The target is a DUF1311 domain-containing protein from Undibacterium, or possibly one domain of it: MKKSLLFKYLATGIFALSASMSWAAQSAAVCTNTKDNAELMECLNEQINLRAAKLRKYLAAARKLEKMAGGTDKELVETQKIWTKYSDQHCEYVFRREPGTSRYRYSAECQIRMLDDRIYEIWVDYLAYYDERNPLLPNPKK

The starting binder is a 113-residue nanobody: DVQLVESGGGLVQPGGSLRLSCAASESIVDFYSLAWYRQGPGEQRELVAVIFVSGSIYYADSVKGRFTISRDNAKNMVYLLMSNLRPEDTAVYYCNRFGYEPWGQGTQVTVSS

Predicted complex (target, then binder):
């Protein structure tokens, strides 16, 4: 009961950690073929720039729709400024809290997550309902 | 879309000083963590300094004590004050959002006798 029960409990905890690693690997399969840290960081920074360009594209489409029929994109622009400050400050803390050279990787991965989530938010709230059958831009999660 | 434009490069003698400027197209320099990068001839681009959204500052070891990054929100400007310049500081200097690849023309700094 005592030691054997503790082993079963610890084994369950180890299994949960393994499941978490498998989940993360499935959702972020980028830059997996790099040879060293320099190539990895160059690849991650390129992925940030590609996503930044995609966010600009989705934002431009959303702003255009908001301005139709006498509307305004003012609130979208303001919320995007707030989001930008939040994302940079959050990923700054990810960078600062990490003591080793991994801080650069963790901060880059943080930016990638923030960008992917924001692109999806813009699509869901501004673009997916323009034409329910044919959204103006594709679902960024497919 | 914010544009960032570098200026203030030039030719200086070793031990000299130079101030680089980075002008933003909008009043948002305190919304970004902004960085200076540099790339010497035949070298990879390297991080020089960061001024974070929080106001915290990071310097590469090669420039600590010689370079100072600052921002002026009222002027939409970020600066890099470079002092005690050395020939190895010769590079094209770029300003961009931290974590993003530089995409501007940059500004040339040449330290030569």
């Amino acid at each position: 009961m005592k030691k054997s029960l503790l082993f079963k409990y610890l084994a369950t905890g180890i299994f949960a950690l393994s499941a978490s690693m498998s989940w993360a690997a499935q959702s972020a399969a980028v830059c997996t073929n790099t040879k060293d840290n320099a190539e990895l960081m160059e690849c991650l920074n390129e992925q940030i720039n590609l996503r930044a360009a995609k966010l600009r594209k989705y934002l431009a489409a959303a702003r255009k729709l908001e301005k139709m029929a006498g509307g305004t994109d003012k609130e979208l622009v303001e919320t995007q400024k707030i989001w930008t400050k939040y994302s940079d400050q959050h990923c700054e803390y990810v960078f600062r809290r990490e003591p080793g050279t991994s801080r650069y990787r963790y901060s880059a991965e943080c930016q990638i997550r923030m960008l992917d989530d924001r692109i999806y938010e813009i699509w869901v709230d501004y673009l997916a309902y323009y034409d329910e059958r044919n959204p103006l831009l594709p679902n960024p999660k497919k | 879309d914010v544009q960032l434009v570098e200026s203030g490069g030039g030719l200086v003698q070793p031990g000299g000083s130079l101030r680089l400027s980075c002008a933003a197209s909008e009043s948002i320099v305190d919304f970004y963590s902004l960085a200076w990068y540099r790339q010497g001839p035949g070298e990879q681009r390297e991080l020089v300094a960061v001024i974070f959204v929080s106001g915290s500052i990071y310097y590469a070891d090669s420039v600590k004590g010689r370079f100072t990054i600052s921002r002026d929100n009222a002027k939409n400007m970020v600066y890099l004050l470079m002092s005690n310049l050395r020939p190895e500081d010769t590079a094209v200097y770029y300003c961009n959002r931290f974590g993003y690849e530089p995409w501007g023309q940059g500004t040339q700094v040449t330290v030569s006798s």

The site is helical. It includes a stretch of the target around Ile48 and Asn49, a charged stretch from Lys81 to Arg96, and the neighbourhood of Tyr104. All three of the nanobody's CDR loops touch the target. Numbering is sequential along each chain, not by an antibody scheme. Every structure and binding verdict here comes from computation, and none from experiment.

Each mutant is built on the current lead and compared with it, beginning with the starting nanobody. Mutations are always in the binder.

Q: What happens with p.Tyr58Ala and p.Arg97Ile?

A: The mutant is far less likely to bind, by the model, and is dropped. In the lead, Tyr58 of CDR2 hydrogen-bonds to target Tyr104, and Arg97 of CDR3 forms a salt bridge with target Asp88. Neither replacement has a polar side chain to do that work. No reliable pose emerges, so the cost of each loss is unknown.

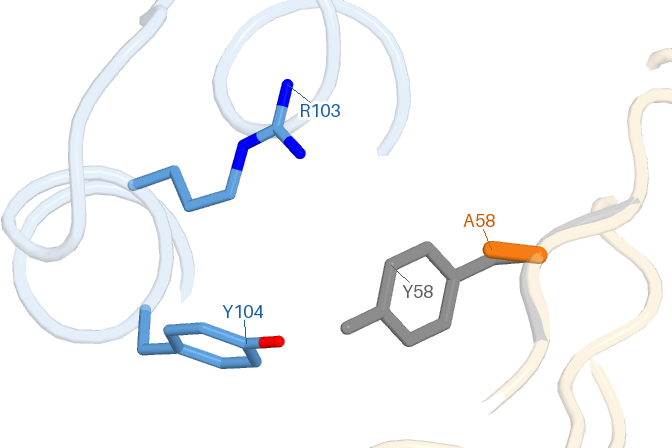
Here p.Tyr58Ala is overlaid on the lead's pose, with the old side chain gray, the new one orange, and target Arg103 and Tyr104 blue. Only one of the repeated predictions is pictured each time, with dashes for its possible hydrogen bonds; the text follows the consensus of the predictions, so the two can differ.

Q: How do p.Phe52Arg and p.Arg97Lys fare?

A: They give a much poorer predicted binder, with no dependable placement. Phe52 of CDR2 rests against target Glu92 and Phe95, and arginine trades its ring for a flexible, charged chain. Lysine at 97 keeps the charge but is shorter, and may meet target Asp88 less well. The lead stands.

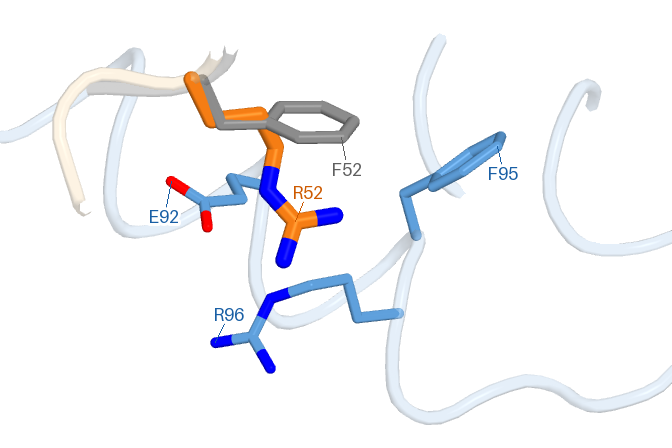
The mutation p.Phe52Arg is overlaid on the lead's pose by target Glu92, Phe95 and Arg96.

Q: What about p.Tyr32His with p.Phe52Leu?

A: The predicted effect is strongly negative, and neither is kept. Tyr32 of CDR1 lies against target Thr84, where histidine would be smaller and more polar. Leucine at 52 stays hydrophobic but offers target Phe95 no flat face. Weaker packing is a plausible cause, though the model cannot settle on a pose.

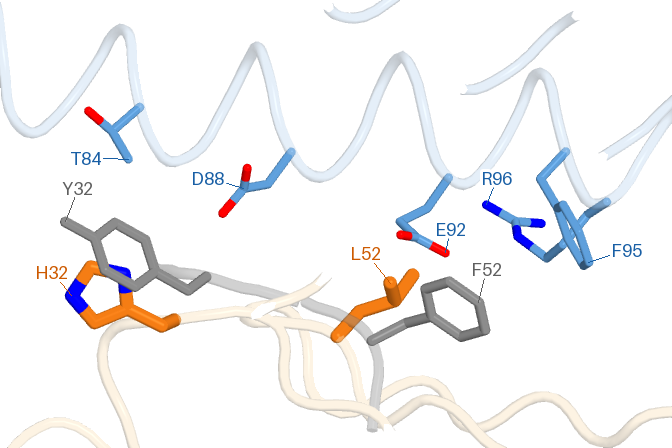
Both p.Tyr32His and p.Phe52Leu appear with target Thr84, Glu92 and Phe95.

Q: Where do p.Ser54Tyr and p.Tyr100Trp take the design?

A: It comes out far behind in the prediction, leaving the lead unchanged. Ser54 of CDR2 hydrogen-bonds to target Glu92 through both backbone and side chain, while Tyr100 of CDR3 sits on target Ile48 and Ala52. Both replacements are bulkier. Crowding could explain the result, but there is no trustworthy structure to check.

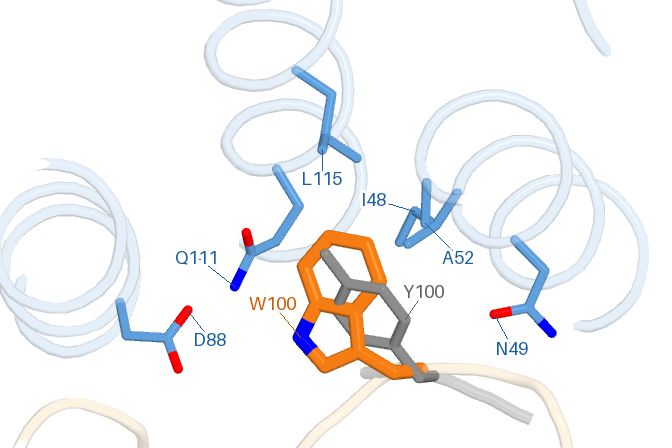
Overlaid on the lead's pose, p.Tyr100Trp is shown near target Ile48, Asn49 and Ala52.

Q: And p.Phe52Leu paired with p.Phe98Tyr?

A: This mutant is expected to be a much weaker binder and is set aside. Phe52 and the CDR3 residue Phe98 both touch target Phe95. One loses its ring and the other gains a hydroxyl, which is costly to bury without a partner. The pose is uncertain, so disruption of this aromatic cluster remains an inference.

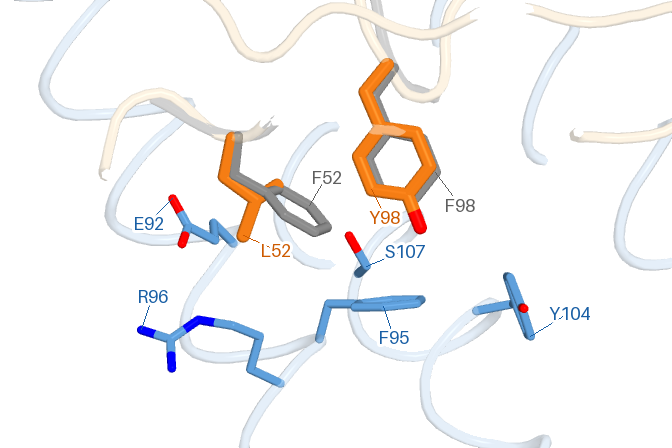
The pair p.Phe52Leu and p.Phe98Tyr is overlaid on the lead's pose near target Phe95 and Tyr104.

Q: What follows from p.Ser33Gly and p.Glu101Asn?

A: The result is a poorer predicted binder, and the lead stays. Ser33 of CDR1 makes a backbone hydrogen bond to target Asp88. Glu101 of CDR3 makes one to target Asn49 and leans on that residue and Asn45. The new residues could in principle keep those bonds, so the contacts offer little explanation, and no firm pose is found. Glycine may loosen CDR1.

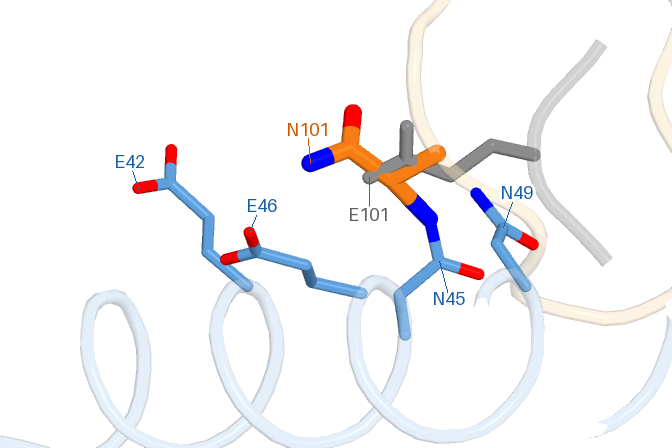
The mutation p.Glu101Asn is drawn with target Glu42, Asn45, Glu46 and Asn49.

Q: How does the model judge p.Phe52Trp with p.Val53Ile?

A: The mutant is less likely to bind, by the model, and is not carried forward. Val53 of CDR2 fits against target Lys85, Asp88 and Gln89, next to Phe52 on target Glu92 and Phe95. Both mutations keep the chemistry and add volume. The loop may lack room for that, although its placement is too uncertain to tell.

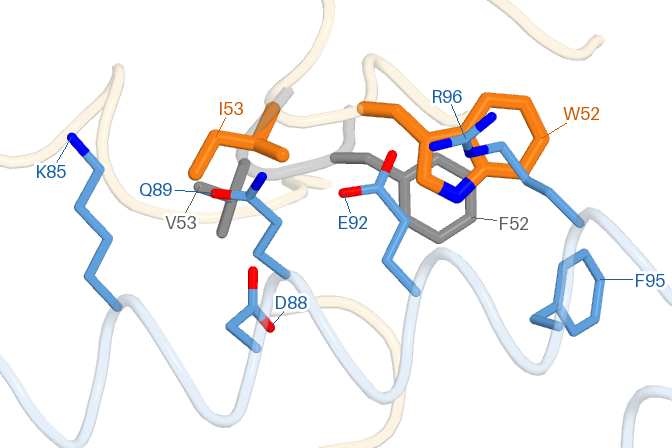
Both p.Phe52Trp and p.Val53Ile are shown with target Lys85, Asp88, Gln89, Glu92 and Phe95.

Q: What do p.Ser33Asn and p.Ser56Arg do?

A: The predicted effect is strongly positive, and this mutant becomes the current lead. Asn33 keeps the backbone hydrogen bond to target Asp88, packs against that residue and also bonds to its backbone. In CDR2, Ser56 only grazes target Glu92 and Arg96, whereas arginine reaches Glu92 to form a salt bridge. It also lies against target Arg96, with the like charges apparently tolerated. Both longer side chains add contacts, so the gain belongs to the pair.

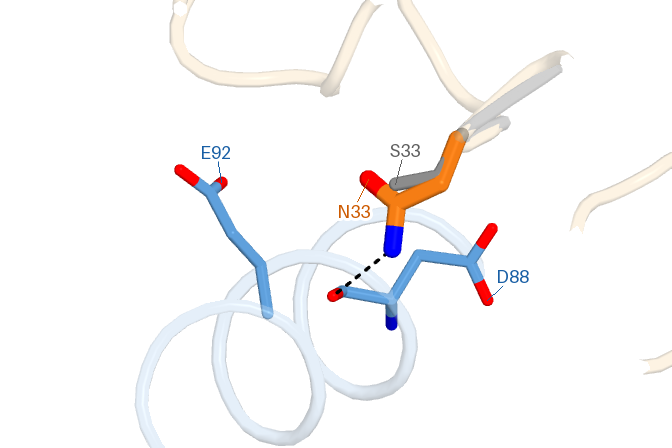
The mutation p.Ser33Asn is shown beside target Asp88 and Glu92.

Q: What comes of p.Tyr32Glu and p.Phe98Tyr?

A: The mutant falls far behind in the prediction and is discarded. In this lead, Phe98 touches target Phe95 and Tyr104, and its backbone bonds to target Gln111. A hydroxyl may fit poorly there. Glutamate at 32 would replace packing on target Thr84 with a negative charge near target Asp88. Without a reliable pose, either could be responsible.

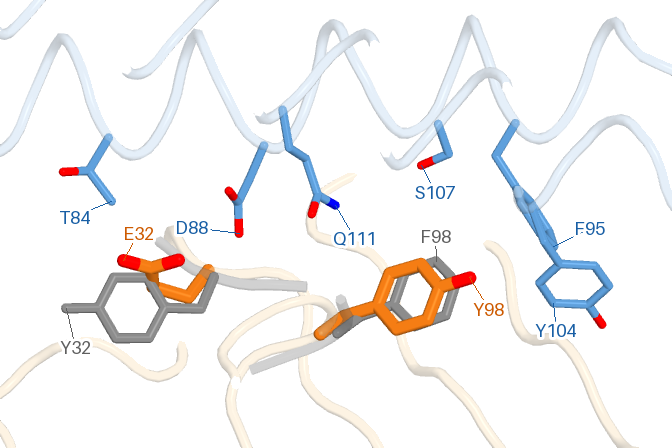
Overlaid on the lead's pose, p.Tyr32Glu and p.Phe98Tyr appear with target Thr84, Asp88, Phe95 and Tyr104.

Q: How about p.Tyr58His with p.Pro102Glu?

A: A much weaker binder is expected, so the lead holds. Tyr58 now rests on target Phe95 as well as bonding to target Tyr104, and the shorter histidine may not span both. Pro102 of CDR3 scarcely meets target Asn49, but its rigidity could help shape the loop. The model finds no convincing pose to test either idea.

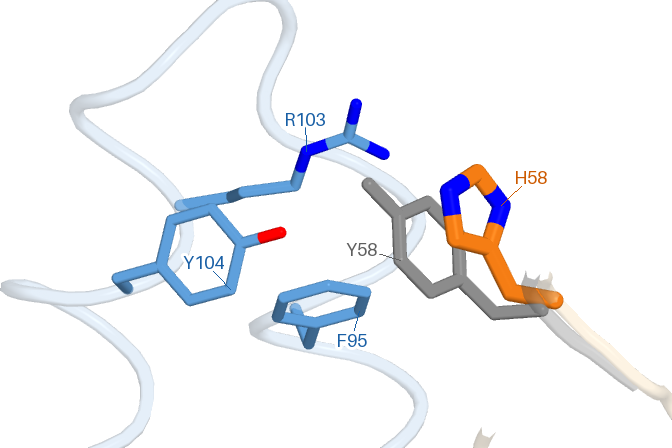
The mutation p.Tyr58His is overlaid on the lead's pose by target Phe95, Arg103 and Tyr104.

Q: What is the effect of p.Tyr32Met and p.Glu101Gly?

A: This is a better predicted binder, and it takes over as the current lead. Met32 covers target Thr84 as tyrosine does, so that contact needs no ring. Gly101 gives up packing on target Asn49 but keeps the backbone hydrogen bond, and binder Gly99 gains a backbone bond to target Asn45. Removing a negative charge near target Glu42 and Glu46 may help, though neither mutation is tested alone.

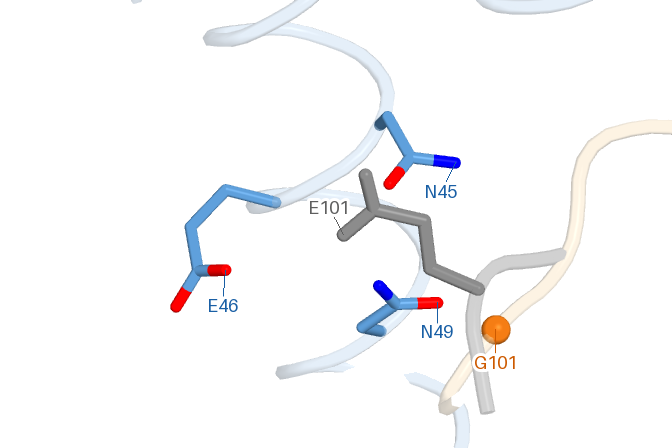
The mutation p.Glu101Gly is drawn with target Asn45, Glu46 and Asn49.

Q: What happens with p.Asn33Ser and p.Gly101Arg?

A: The prediction is essentially level, and the lead is retained. Arg101 keeps the backbone bond to target Asn49, packs on target Asn45 and Glu46, and forms salt bridges with target Glu42 and Glu46. Binder framework Arg45 also pairs with that Glu42, while binder Val53 and Ser54 add contacts to target Asp88 and Glu92, respectively. However, Ser33 keeps only its backbone bond to Asp88, and binder Tyr100 loses touch with target Leu115. Gains and losses may cancel, and exposed salt bridges often add little.

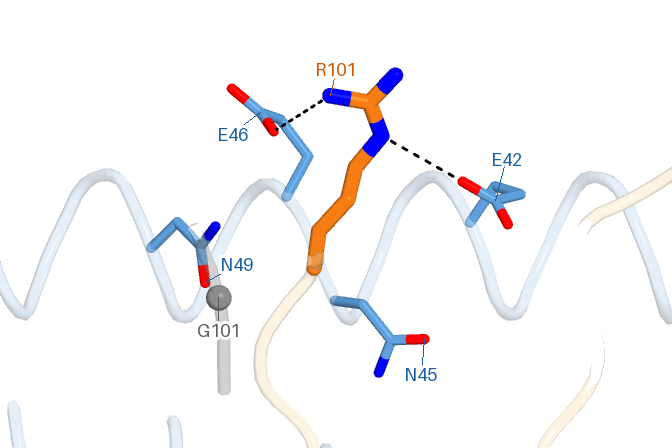
The mutation p.Gly101Arg appears with target Glu42, Asn45, Glu46 and Asn49.

Q: How do p.Phe98Ile and p.Tyr100Leu compare with the lead?

A: They make the design far less likely to bind, by the model, and are not kept. Ile98 loses the packing on target Phe95 and Tyr104 and only brushes target Gln111. Leu100 still meets target Ile48 but no longer Ala52 or Leu115. Binder Met32, Tyr58 and Gly99 also lose their contacts with target Thr84, Tyr104 and Asn45, respectively. The two rings seem to help seat the whole nanobody in a way these smaller hydrophobic side chains cannot.

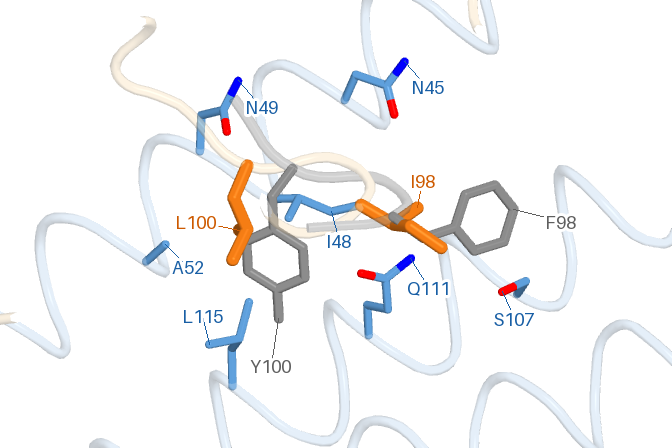
Both p.Phe98Ile and p.Tyr100Leu are drawn with target Ile48, Ala52, Gln111 and Leu115.

Q: And p.Ser27Glu together with p.Phe52Leu?

A: The predicted effect is heavily negative, and the lead is unchanged. Ser27 of CDR1 has no stable contact to lose, while Phe52 lies on target Glu92 and Phe95. As in the earlier mutants carrying Leu52, the model yields no credible pose. Suspicion falls on the missing ring, although an indirect effect of Glu27 cannot be excluded.

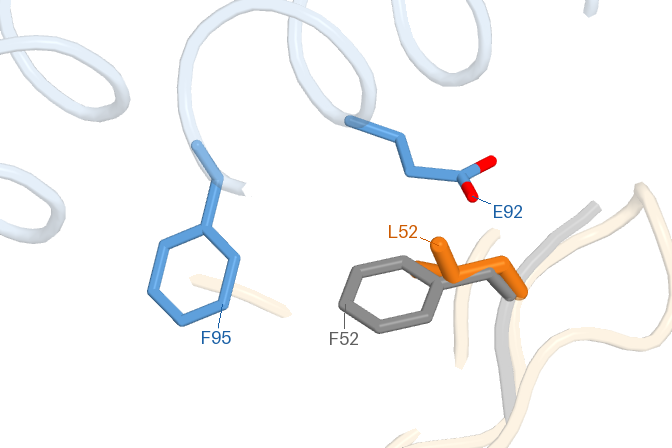
Overlaid on the lead's pose, p.Phe52Leu is shown with target Glu92 and Phe95.

Q: What do p.Ser54Ala and p.Tyr100Val bring?

A: They yield a far poorer predicted binder, which is dropped. Alanine lacks the hydroxyl that Ser54 offers target Glu92, and valine is probably too short to cover target Ile48, Ala52 and Leu115 as Tyr100 does. The pose is unresolved. Since larger residues at these positions also fare badly, a close fit may matter.

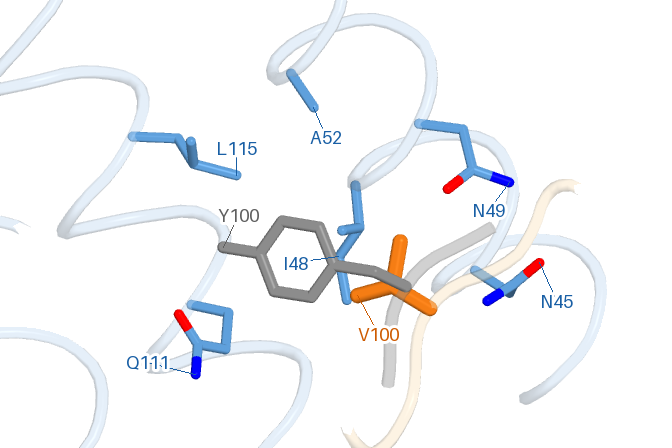
The mutation p.Tyr100Val is overlaid on the lead's pose near target Ile48, Ala52 and Leu115.

Q: How do p.Phe31Leu and p.Gly99Phe fare?

A: The mutant comes out ahead in the prediction and becomes the current lead. In CDR1, Leu31 keeps phenylalanine's packing on target Lys81 and Lys85, whose long side chains offer nonpolar surface. In CDR3, Phe99 trades glycine's backbone bond to target Asn45 for packing on target Met41, Ile48, Tyr104, Ser107 and Ala108. Filling this largely hydrophobic patch is a plausible source of the gain, though the mutations are not separated.

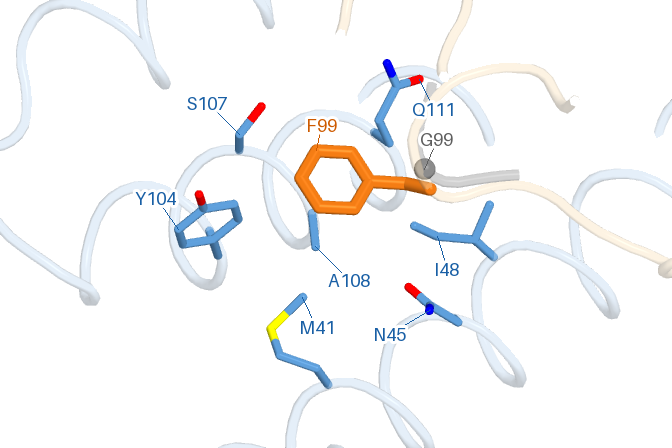
The mutation p.Gly99Phe is shown among target Met41, Ile48, Tyr104, Ser107 and Ala108.

Q: What about p.Met32Phe with p.Asn33Ser?

A: This mutant is expected to be a weaker binder, and the lead stays. Phe32 still touches target Thr84, but Ser33 loses asparagine's extra hold on target Asp88. As with the earlier return to serine, binder Val53 gains packing on Asp88, binder Ser54 gains a backbone bond to target Glu92, and binder Tyr100 leaves target Leu115. That recurrence suggests position 33 influences how the nanobody sits, though Phe32 may share the cost.

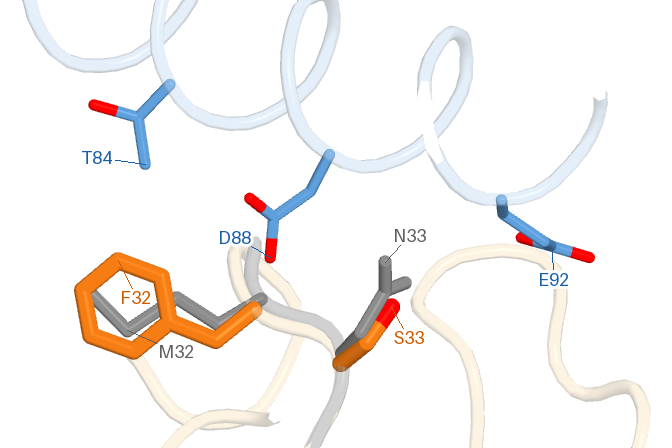
Both p.Met32Phe and p.Asn33Ser appear with target Thr84, Asp88 and Glu92.

The best design overall carries p.Phe31Leu, p.Tyr32Met, p.Ser33Asn, p.Ser56Arg, p.Gly99Phe and p.Glu101Gly. It is a far better predicted binder than the starting nanobody, and its interface is modelled with confidence.

Its sequence is: DVQLVESGGGLVQPGGSLRLSCAASESIVDLMNLAWYRQGPGEQRELVAVIFVSGRIYYADSVKGRFTISRDNAKNMVYLLMSNLRPEDTAVYYCNRFFYGPWGQGTQVTVSS

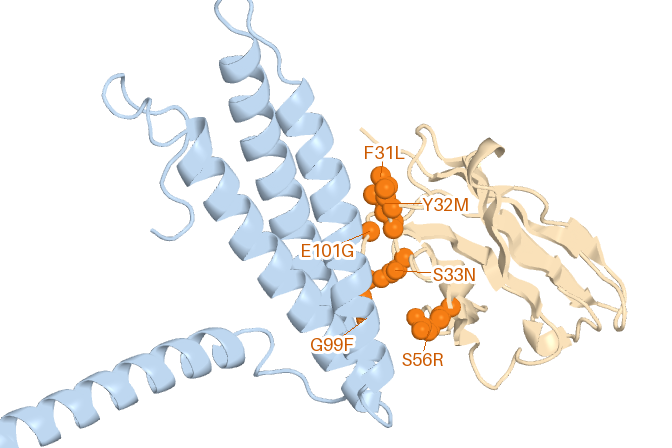
The whole final complex shows the target in pale blue, the binder in pale orange, and side chains that differ from the start as orange spheres.

What, then, does this target want? Mutations come in pairs throughout, so preferences at single positions are inferences. The predictions favor an aromatic core, with binder Phe52, Tyr58 and Phe98 around target Phe95, and the last two also engaging target Tyr104. Binder Phe99 fills the patch by target Met41 and Ala108, while binder Tyr100 covers target Ile48, Ala52 and Leu115 and hydrogen-bonds to target Gln111.

Around that core, they favor polar partners for the target's acids: binder Asn33 and Arg97 for Asp88, and binder Ser54 and Arg56 for Glu92. Nonpolar, non-aromatic side chains suffice at binder positions 31, 32 and 53, against target Lys81, Thr84 and Lys85. At binder position 101, glycine is enough to keep the backbone bond to target Asn49.

The predictions argue against replacing the rings at binder positions 52, 58, 98 and 100, even with close relatives, and against giving up Arg97 or Ser54. Extra salt bridges at the edge should not be assumed to make up for contacts lost nearer the centre.